Interviewer: A phenylalanine sits at the very tip of the target's chain, in a tail rich in aromatic rings. The target is a Streptococcus sodium/phosphate cotransporter, possibly just one domain, and the binder is a nanobody, numbered sequentially.

Target: MTKYLIDLSSEQLNQHESEILSSILDSSRDLERIGDHSISLVHLMEHNISKDITFSPVAVQEIDQLYHETHRMILDSLKVVIDNDLPLANELVDRHKDIAHLERRIRKNYIKRMNNGECTPLAGVNFIDLITPCTRITDHALNLVEKYLKIKFNHTFNTFEPFCF

Starting nanobody: EVQLVESGGGTVQPGGSLRLSCEVSGTIRSDHLLGWDRQAPGKQRELVATIANDGITKYADSVKGRFAISRDKDKNTVYLEMNNLKPEDTAVYYCDVGRMLRSGLLLIFSWGQGTQVTVSS

Here is the predicted structure of the unmutated complex.
Amino acid sequence: MTKYLIDLSSEQLNQHESEILSSILDSSRDLERIGDHSISLVHLMEHNISKDITFSPVAVQEIDQLYHETHRMILDSLKVVIDNDLPLANELVDRHKDIAHLERRIRKNYIKRMNNGECTPLAGVNFIDLITPCTRITDHALNLVEKYLKIKFNHTFNTFEPFCF
Amino acid sequence: EVQLVESGGGTVQPGGSLRLSCEVSGTIRSDHLLGWDRQAPGKQRELVATIANDGITKYADSVKGRFAISRDKDKNTVYLEMNNLKPEDTAVYYCDVGRMLRSGLLLIFSWGQGTQVTVSS
Repeated sequence: MTKYLIDLSSEQLNQHESEILSSILDSSRDLERIGDHSISLVHLMEHNISKDITFSPVAVQEIDQLYHETHRMILDSLKVVIDNDLPLANELVDRHKDIAHLERRIRKNYIKRMNNGECTPLAGVNFIDLITPCTRITDHALNLVEKYLKIKFNHTFNTFEPFCF
Repeated sequence: EVQLVESGGGTVQPGGSLRLSCEVSGTIRSDHLLGWDRQAPGKQRELVATIANDGITKYADSVKGRFAISRDKDKNTVYLEMNNLKPEDTAVYYCDVGRMLRSGLLLIFSWGQGTQVTVSS
């Protein structure tokens, strides 16, 4: 895909076509990053199983909640692109912040459990490794939306920042 | 959640004045910008004016000194005072709500049905 798009860019493209091509290339990188982080999470889960690392019911519930929200963010980011859904795009900006707050709260609660001696340091490190990529994934999902929105509009330099309808 | 209803459009002669009103229903957050955009026949939609929660205003170059945006927080209403109107101001005017994305793009995510402004001799 990327080589084909580079080969097209060696042709004489107008300014609009060049901006679209650049945005498609940037969106492909965000999709790749989401995939890479998702694969990394699968490998981390396999590692925990192979080492017989288990988590409390509270920790399992926290992981489950965060992964559910992360999965929804990915799917809805694609829906914005497919449907040109600007109200959903606005909702995803808030949801991105909410997921970041959720991850921070989960991390804080788990560190507190470790400090109280309620879990081993090794289990704590493995738990943190399972939740950390979710923020990266949701960052890339929002980036995908924002780059799509740039394709929708040729912004004219003016007294305003670039904007999207 | 947020609904916007524009009013005050009409037909005026060049040099005339109009005042557009926008009733906003729903909650407007402190990181939201209210504004007006317009679309002339066959042209792209363009941002005309914005007003932030702290009262800071911005205007398109084509309307600076002629248009004034204001907000009445008690009535939850946004106004656009349009003076010295020109034929090129003819468009459908939309009241809008937006927010700044982390990329610096202003996302306009809600707008009304619009009100027609026609400036003709």

How do they meet?

Designer: All structures and binding effects here are computed predictions, not measurements. The nanobody's framework and CDR2 rest against target tail residues F160, F163 and F165. CDR3 touches the tail too, and spans the helices carrying target N90, D94, E146 and L149.

Interviewer: Take H32Y/L105V. In CDR1, H32 has no steady contact, while CDR3's L105 lies against target L149, P162, F163 and C164. Weaker or stronger?

Designer: Stronger, in the prediction, so this becomes the current lead. Y32 hydrogen-bonds to target N90, and V105 sits against target K150. Tyrosine's longer reach may help, though the mutations cannot be judged separately.

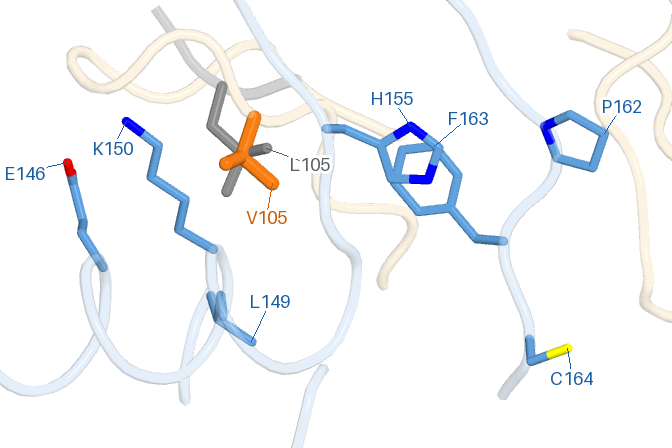
L105V near target L149, K150 and P162, with the old side chain gray, the new one orange and target residues blue. Each close-up shows one of several predicted models, with close polar atoms joined by dashes; only those that persist from model to model count as bonds in the text.

Interviewer: With I56S/M100I/L107Y, CDR2's I56 and CDR3's M100 have no steady partners, and L107 touches target L86, A89, N90 and L149. Is binding preserved, improved or reduced?

Designer: Predicted to improve, and all three mutations carry forward. The nanobody repositions: S56 grazes target F163, I100 meets target F163 and F165, and Y107 lies against target L149 and F153 while hydrogen-bonding to N90. Tyrosine plausibly suits a patch that is partly greasy, partly polar.

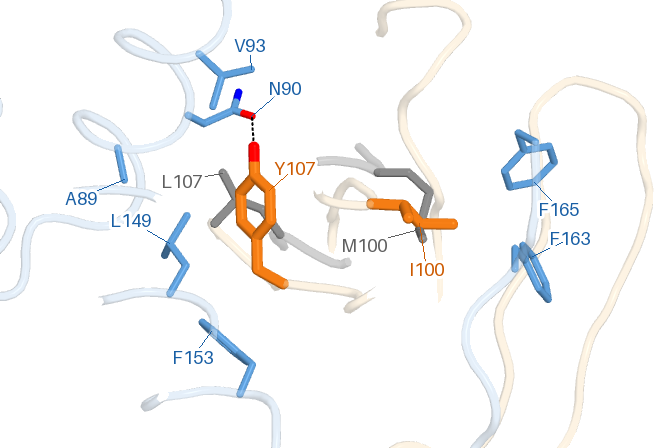
L107Y and M100I with target N90, L149, F153, F163 and F165.

Interviewer: In CDR2, T57 brushes target F163, and V105 now rests on target F153. Is T57I/V105L likely to make the binder stickier?

Designer: No, it is predicted to be less sticky. I57 finds no steady partner. L105 reaches target K150 and F153, but the pose moves, and binder L33, L101 and W111 lose contacts. The smaller valine may fit better.

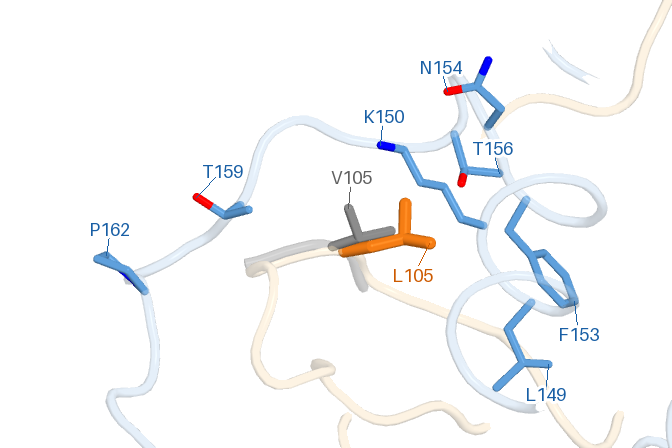
V105L near target L149, K150 and F153.

Interviewer: L101F/L106T/Y107K is all CDR3. L101 touches target L149 and K150, L106 skims target F153 and F157, and Y107 bridges target N90, L149 and F153. Weaker or stronger?

Designer: Modelled as weaker. In a shifted pose, F101 covers target V93, L142, E146 and L149, T106 meets target L149, and K107 bonds to target H155 instead of N90. These contacts apparently cannot replace the tyrosine's, or binder R102's lost salt bridge to target E146.

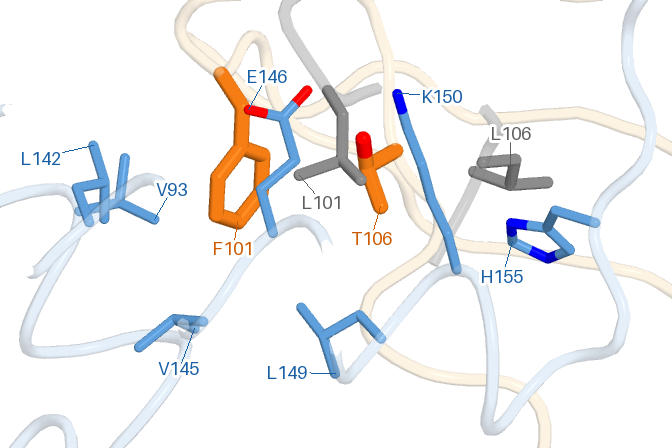
L101F and L106T near target V93, L142, E146 and L149.

Interviewer: CDR3's R99 hydrogen-bonds to target N90 and pairs with D94, close to the like-charged target K97. Y107 also holds target N90. What does R99W/Y107W do to binding?

Designer: It is predicted to fall sharply. No reliable arrangement emerges, so there are no contacts to read. Tryptophan cannot supply arginine's charge, and the added bulk may crowd the helix.

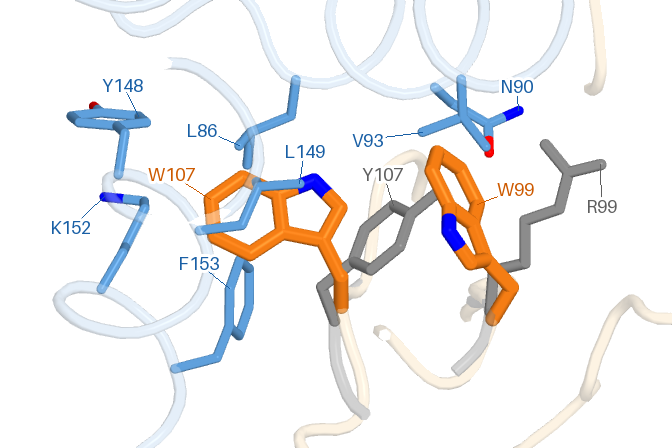
Y107W and R99W, laid onto the earlier design's pose, near target N90, V93, L149 and F153.

Interviewer: CDR1's R29 forms a salt bridge with target D94, Y32 bonds to target N90, and R99 engages both. Is R29G/Y32E/R99L any stickier?

Designer: No, likely far less sticky, and the complex cannot be modelled with confidence. Removing the arginines and adding an acid near target D94 probably turns attraction into repulsion.

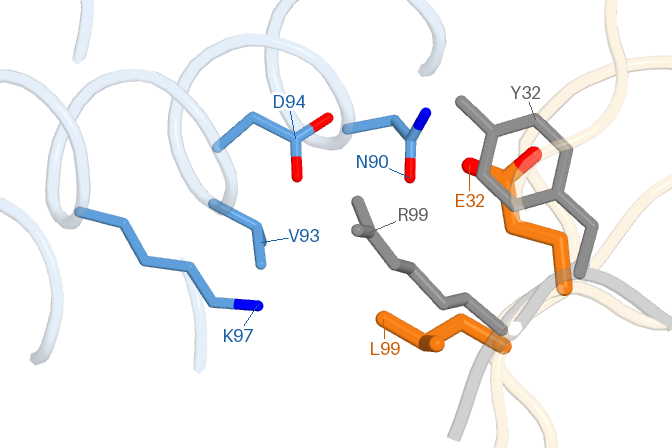
R99L and Y32E, laid onto the earlier design's pose, near target N90, D94 and K97.

Interviewer: S56 lightly touches target F163, and CDR3's R102 pairs with target E146. Weaker or stronger with S56G/R102L?

Designer: Weaker, by prediction. Neither new residue keeps a steady contact, and the binder shifts, taking its L33, T50 and I100 off target F163. That loosened hold on the tail may matter as much as the missing charge.

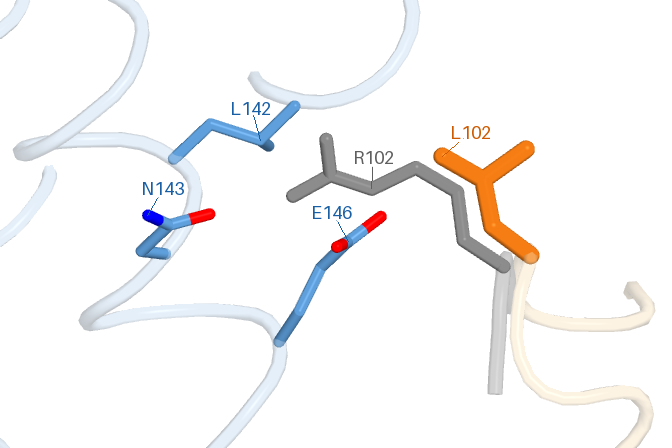
R102L near target L142, N143 and E146.

Interviewer: For T57L/L106F, T57 only grazes target F163, as L106 does target F153 and F157. Preserved, improved or reduced?

Designer: Improved in the model, making this the current lead. L57 still just brushes target F163, but F106 settles against target F157, and that ring-to-ring packing is the likelier source of the gain. Target E146 trades its salt bridge with binder R102 for a hydrogen bond with S103, so that bridge seems dispensable.

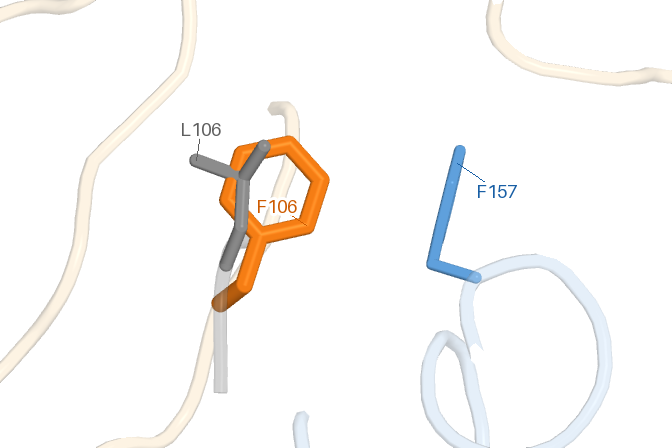
L106F beside target F157.

Interviewer: CDR2's T50 has a glancing contact with target F163, and CDR3's F109 lies on target L86 and N90. Does T50W/F109S make it stickier?

Designer: No, likely less sticky. W50 gains packing on target F160 and F163, but S109 keeps only target N90, and binder Y32 loses its hydrogen bond there. Serine is probably too small and polar to cover target L86.

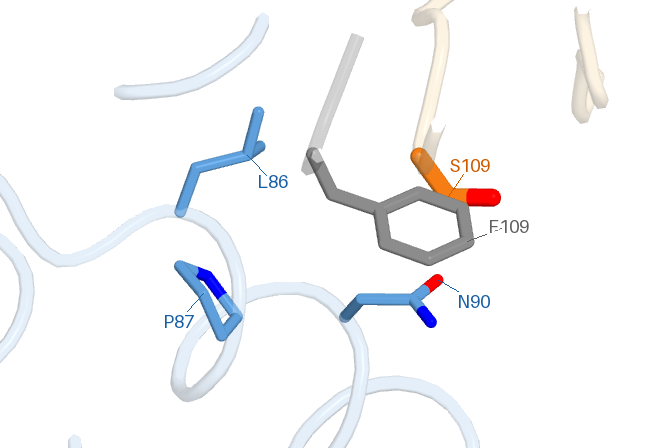
F109S near target L86, P87 and N90.

Interviewer: From the same threonine and phenylalanine, with the same contacts, is T50W/F109Q weaker or stronger than the current lead?

Designer: Predicted to be much weaker. The pose changes, W50 touches only target F163, Q109 misses target L86, and binder Y32 and R99 both lose their bonds to target N90. With W50 common to both designs, glutamine looks more disruptive than serine.

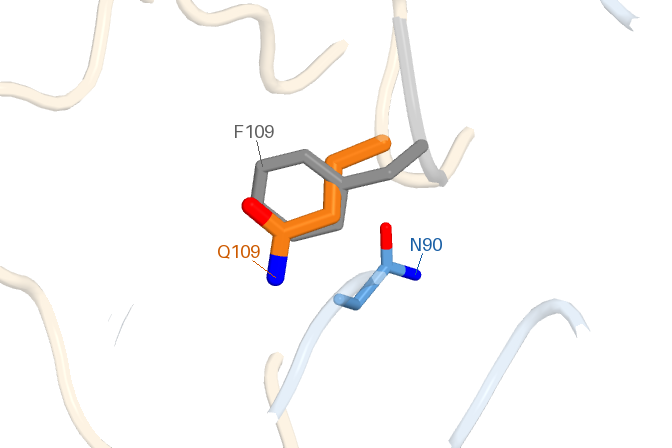
F109Q beside target N90, with the old binder laid onto the new pose.

Interviewer: R29 leans on target D94 and pairs with its charge, while L57 skims target F163. How does binding respond to R29K/L57W?

Designer: It is predicted to be about preserved, and the current lead stays. K29 keeps the salt bridge, and W57 makes the same faint contact. Either positive side chain seems to serve, and extra bulk at 57 brings no evident gain.

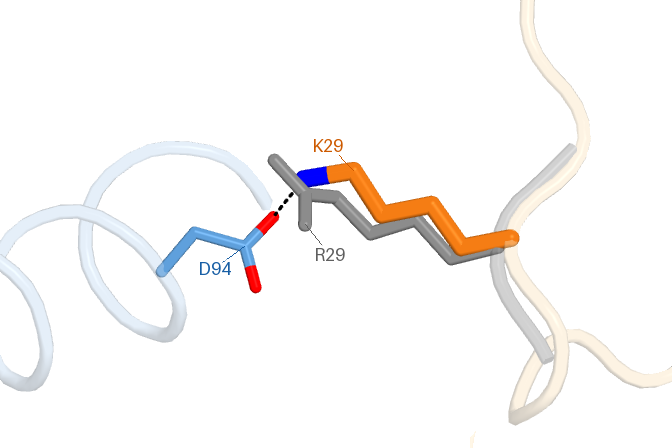
R29K beside target D94, with the old binder laid onto the new pose.

Interviewer: Y32 and Y107 bond to target N90, Y107 also covers target L149 and F153, and I100 touches target P162, F163 and F165. Is Y32N/I100S/Y107N likely to be stickier?

Designer: No, far less sticky in the prediction. N32 has no steady partner, and S100 retains only target F165. N107 bonds to the backbone of target L86 and keeps L149, but leaves N90 and F153. Short polar side chains probably lack the reach and nonpolar surface needed.

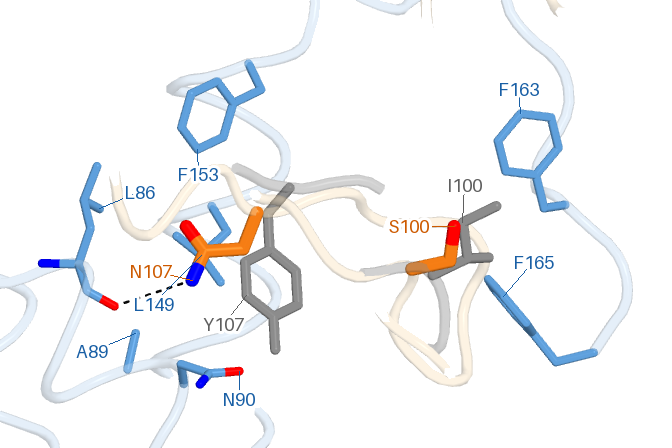
Y107N and I100S with target L86, N90, L149, F153, F163 and F165.

Interviewer: In Y32R/L101A, Y32 is bonded to target N90, and L101 rests on target V93 and E146. Weaker or stronger?

Designer: Much weaker, as modelled. R32 keeps the bond and adds a salt bridge to target D94, but A101 scarcely reaches target E146 and L149. Binder S103 and Y107 lose their hydrogen bonds, suggesting that the leucine braces CDR3, though the arginine could share the blame.

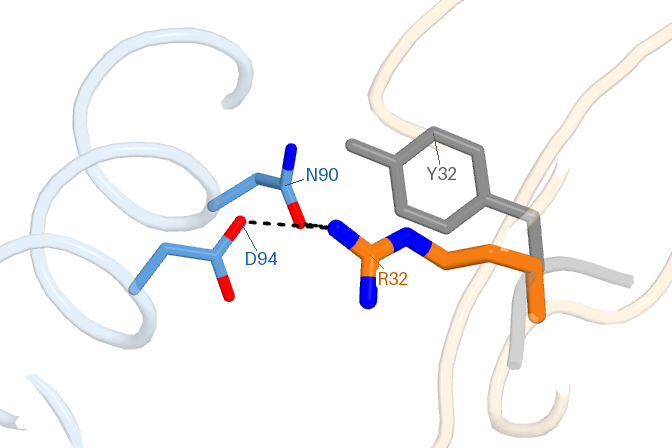
Y32R near target N90 and D94.

Interviewer: CDR2's K58 lies along target F160 and F163, and Y107 spans target N90, L149 and F153. Is binding preserved, improved or reduced after K58W/Y107W?

Designer: Reduced, the prediction says. The binder shifts, with W58 on target F165 and W107 against target A89, N90 and L149, without the hydrogen bond. Binder F106 also leaves target F157. The larger rings may unseat their neighbours.

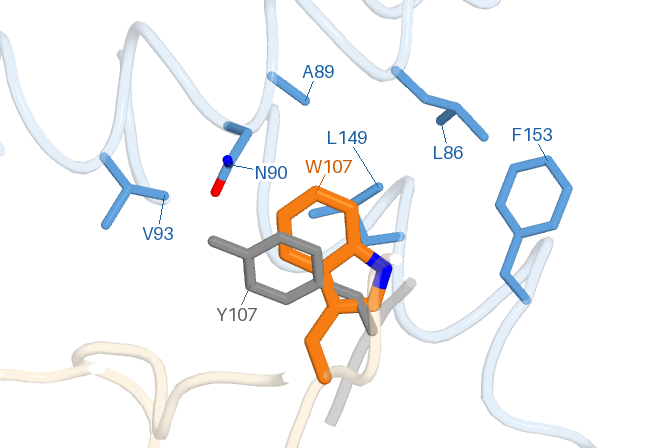
Y107W near target A89, N90, L149 and F153.

Interviewer: L57 brushes target F163, and F109 covers target L86 and N90. Would L57Y/F109L be stickier?

Designer: No, likely less sticky. Y57 merely grazes target F165, and L109 touches only target N90. Binder W111 loses target L86, and Y32 its hydrogen bond. Every replacement at 109 accompanies that Y32 loss, so the phenyl ring may hold this corner together.

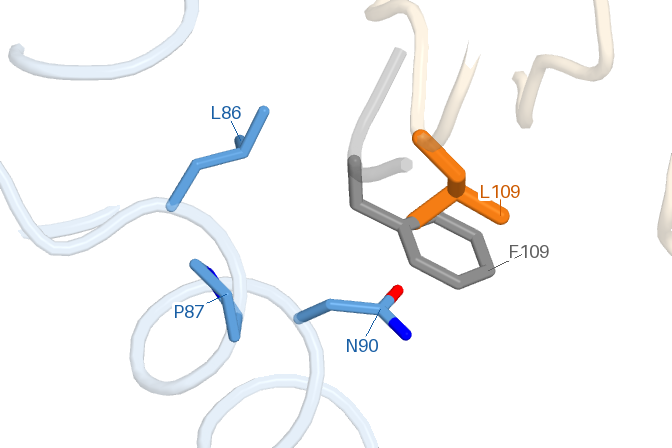
F109L near target L86, P87 and N90.

Interviewer: Which design comes out best overall?

Designer: The one carrying H32Y/I56S/T57L/M100I/L105V/L106F/L107Y. It is predicted to bind far better than the start, with a confidently modelled interface.

Its sequence: EVQLVESGGGTVQPGGSLRLSCEVSGTIRSDYLLGWDRQAPGKQRELVATIANDGSLKYADSVKGRFAISRDKDKNTVYLEMNNLKPEDTAVYYCDVGRILRSGVFYIFSWGQGTQVTVSS

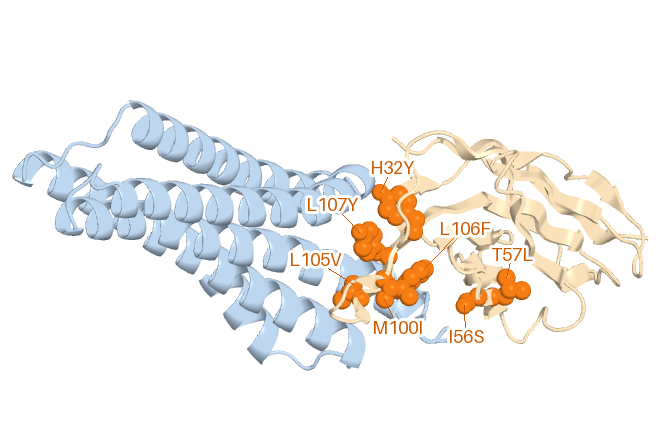
The whole final complex, with the target pale blue, the binder pale orange and side chains that differ from the start as orange spheres.

Interviewer: So what does this target want from a binder?

Designer: Mutations came in groups, so single positions are inferences. The predictions favor hydrogen bonds to target N90 from binder Y32, R99 and Y107, and positive charge facing target D94, from R99 and arginine or lysine at 29.

They also favor fitted nonpolar packing: binder F109 on target L86, L101 on target V93, compact V105 and the Y107 ring on target L149, and F106 on target F157. Binder I100 and the long side chain of K58 cover the tail's other phenylalanines.

They disfavor an acid in place of Y32, uncharged residues at 99, tryptophan at 107, and small or polar substitutes at 100, 101 and 109. An extra salt bridge or a bigger ring is not expected to pay if the surrounding contacts give way.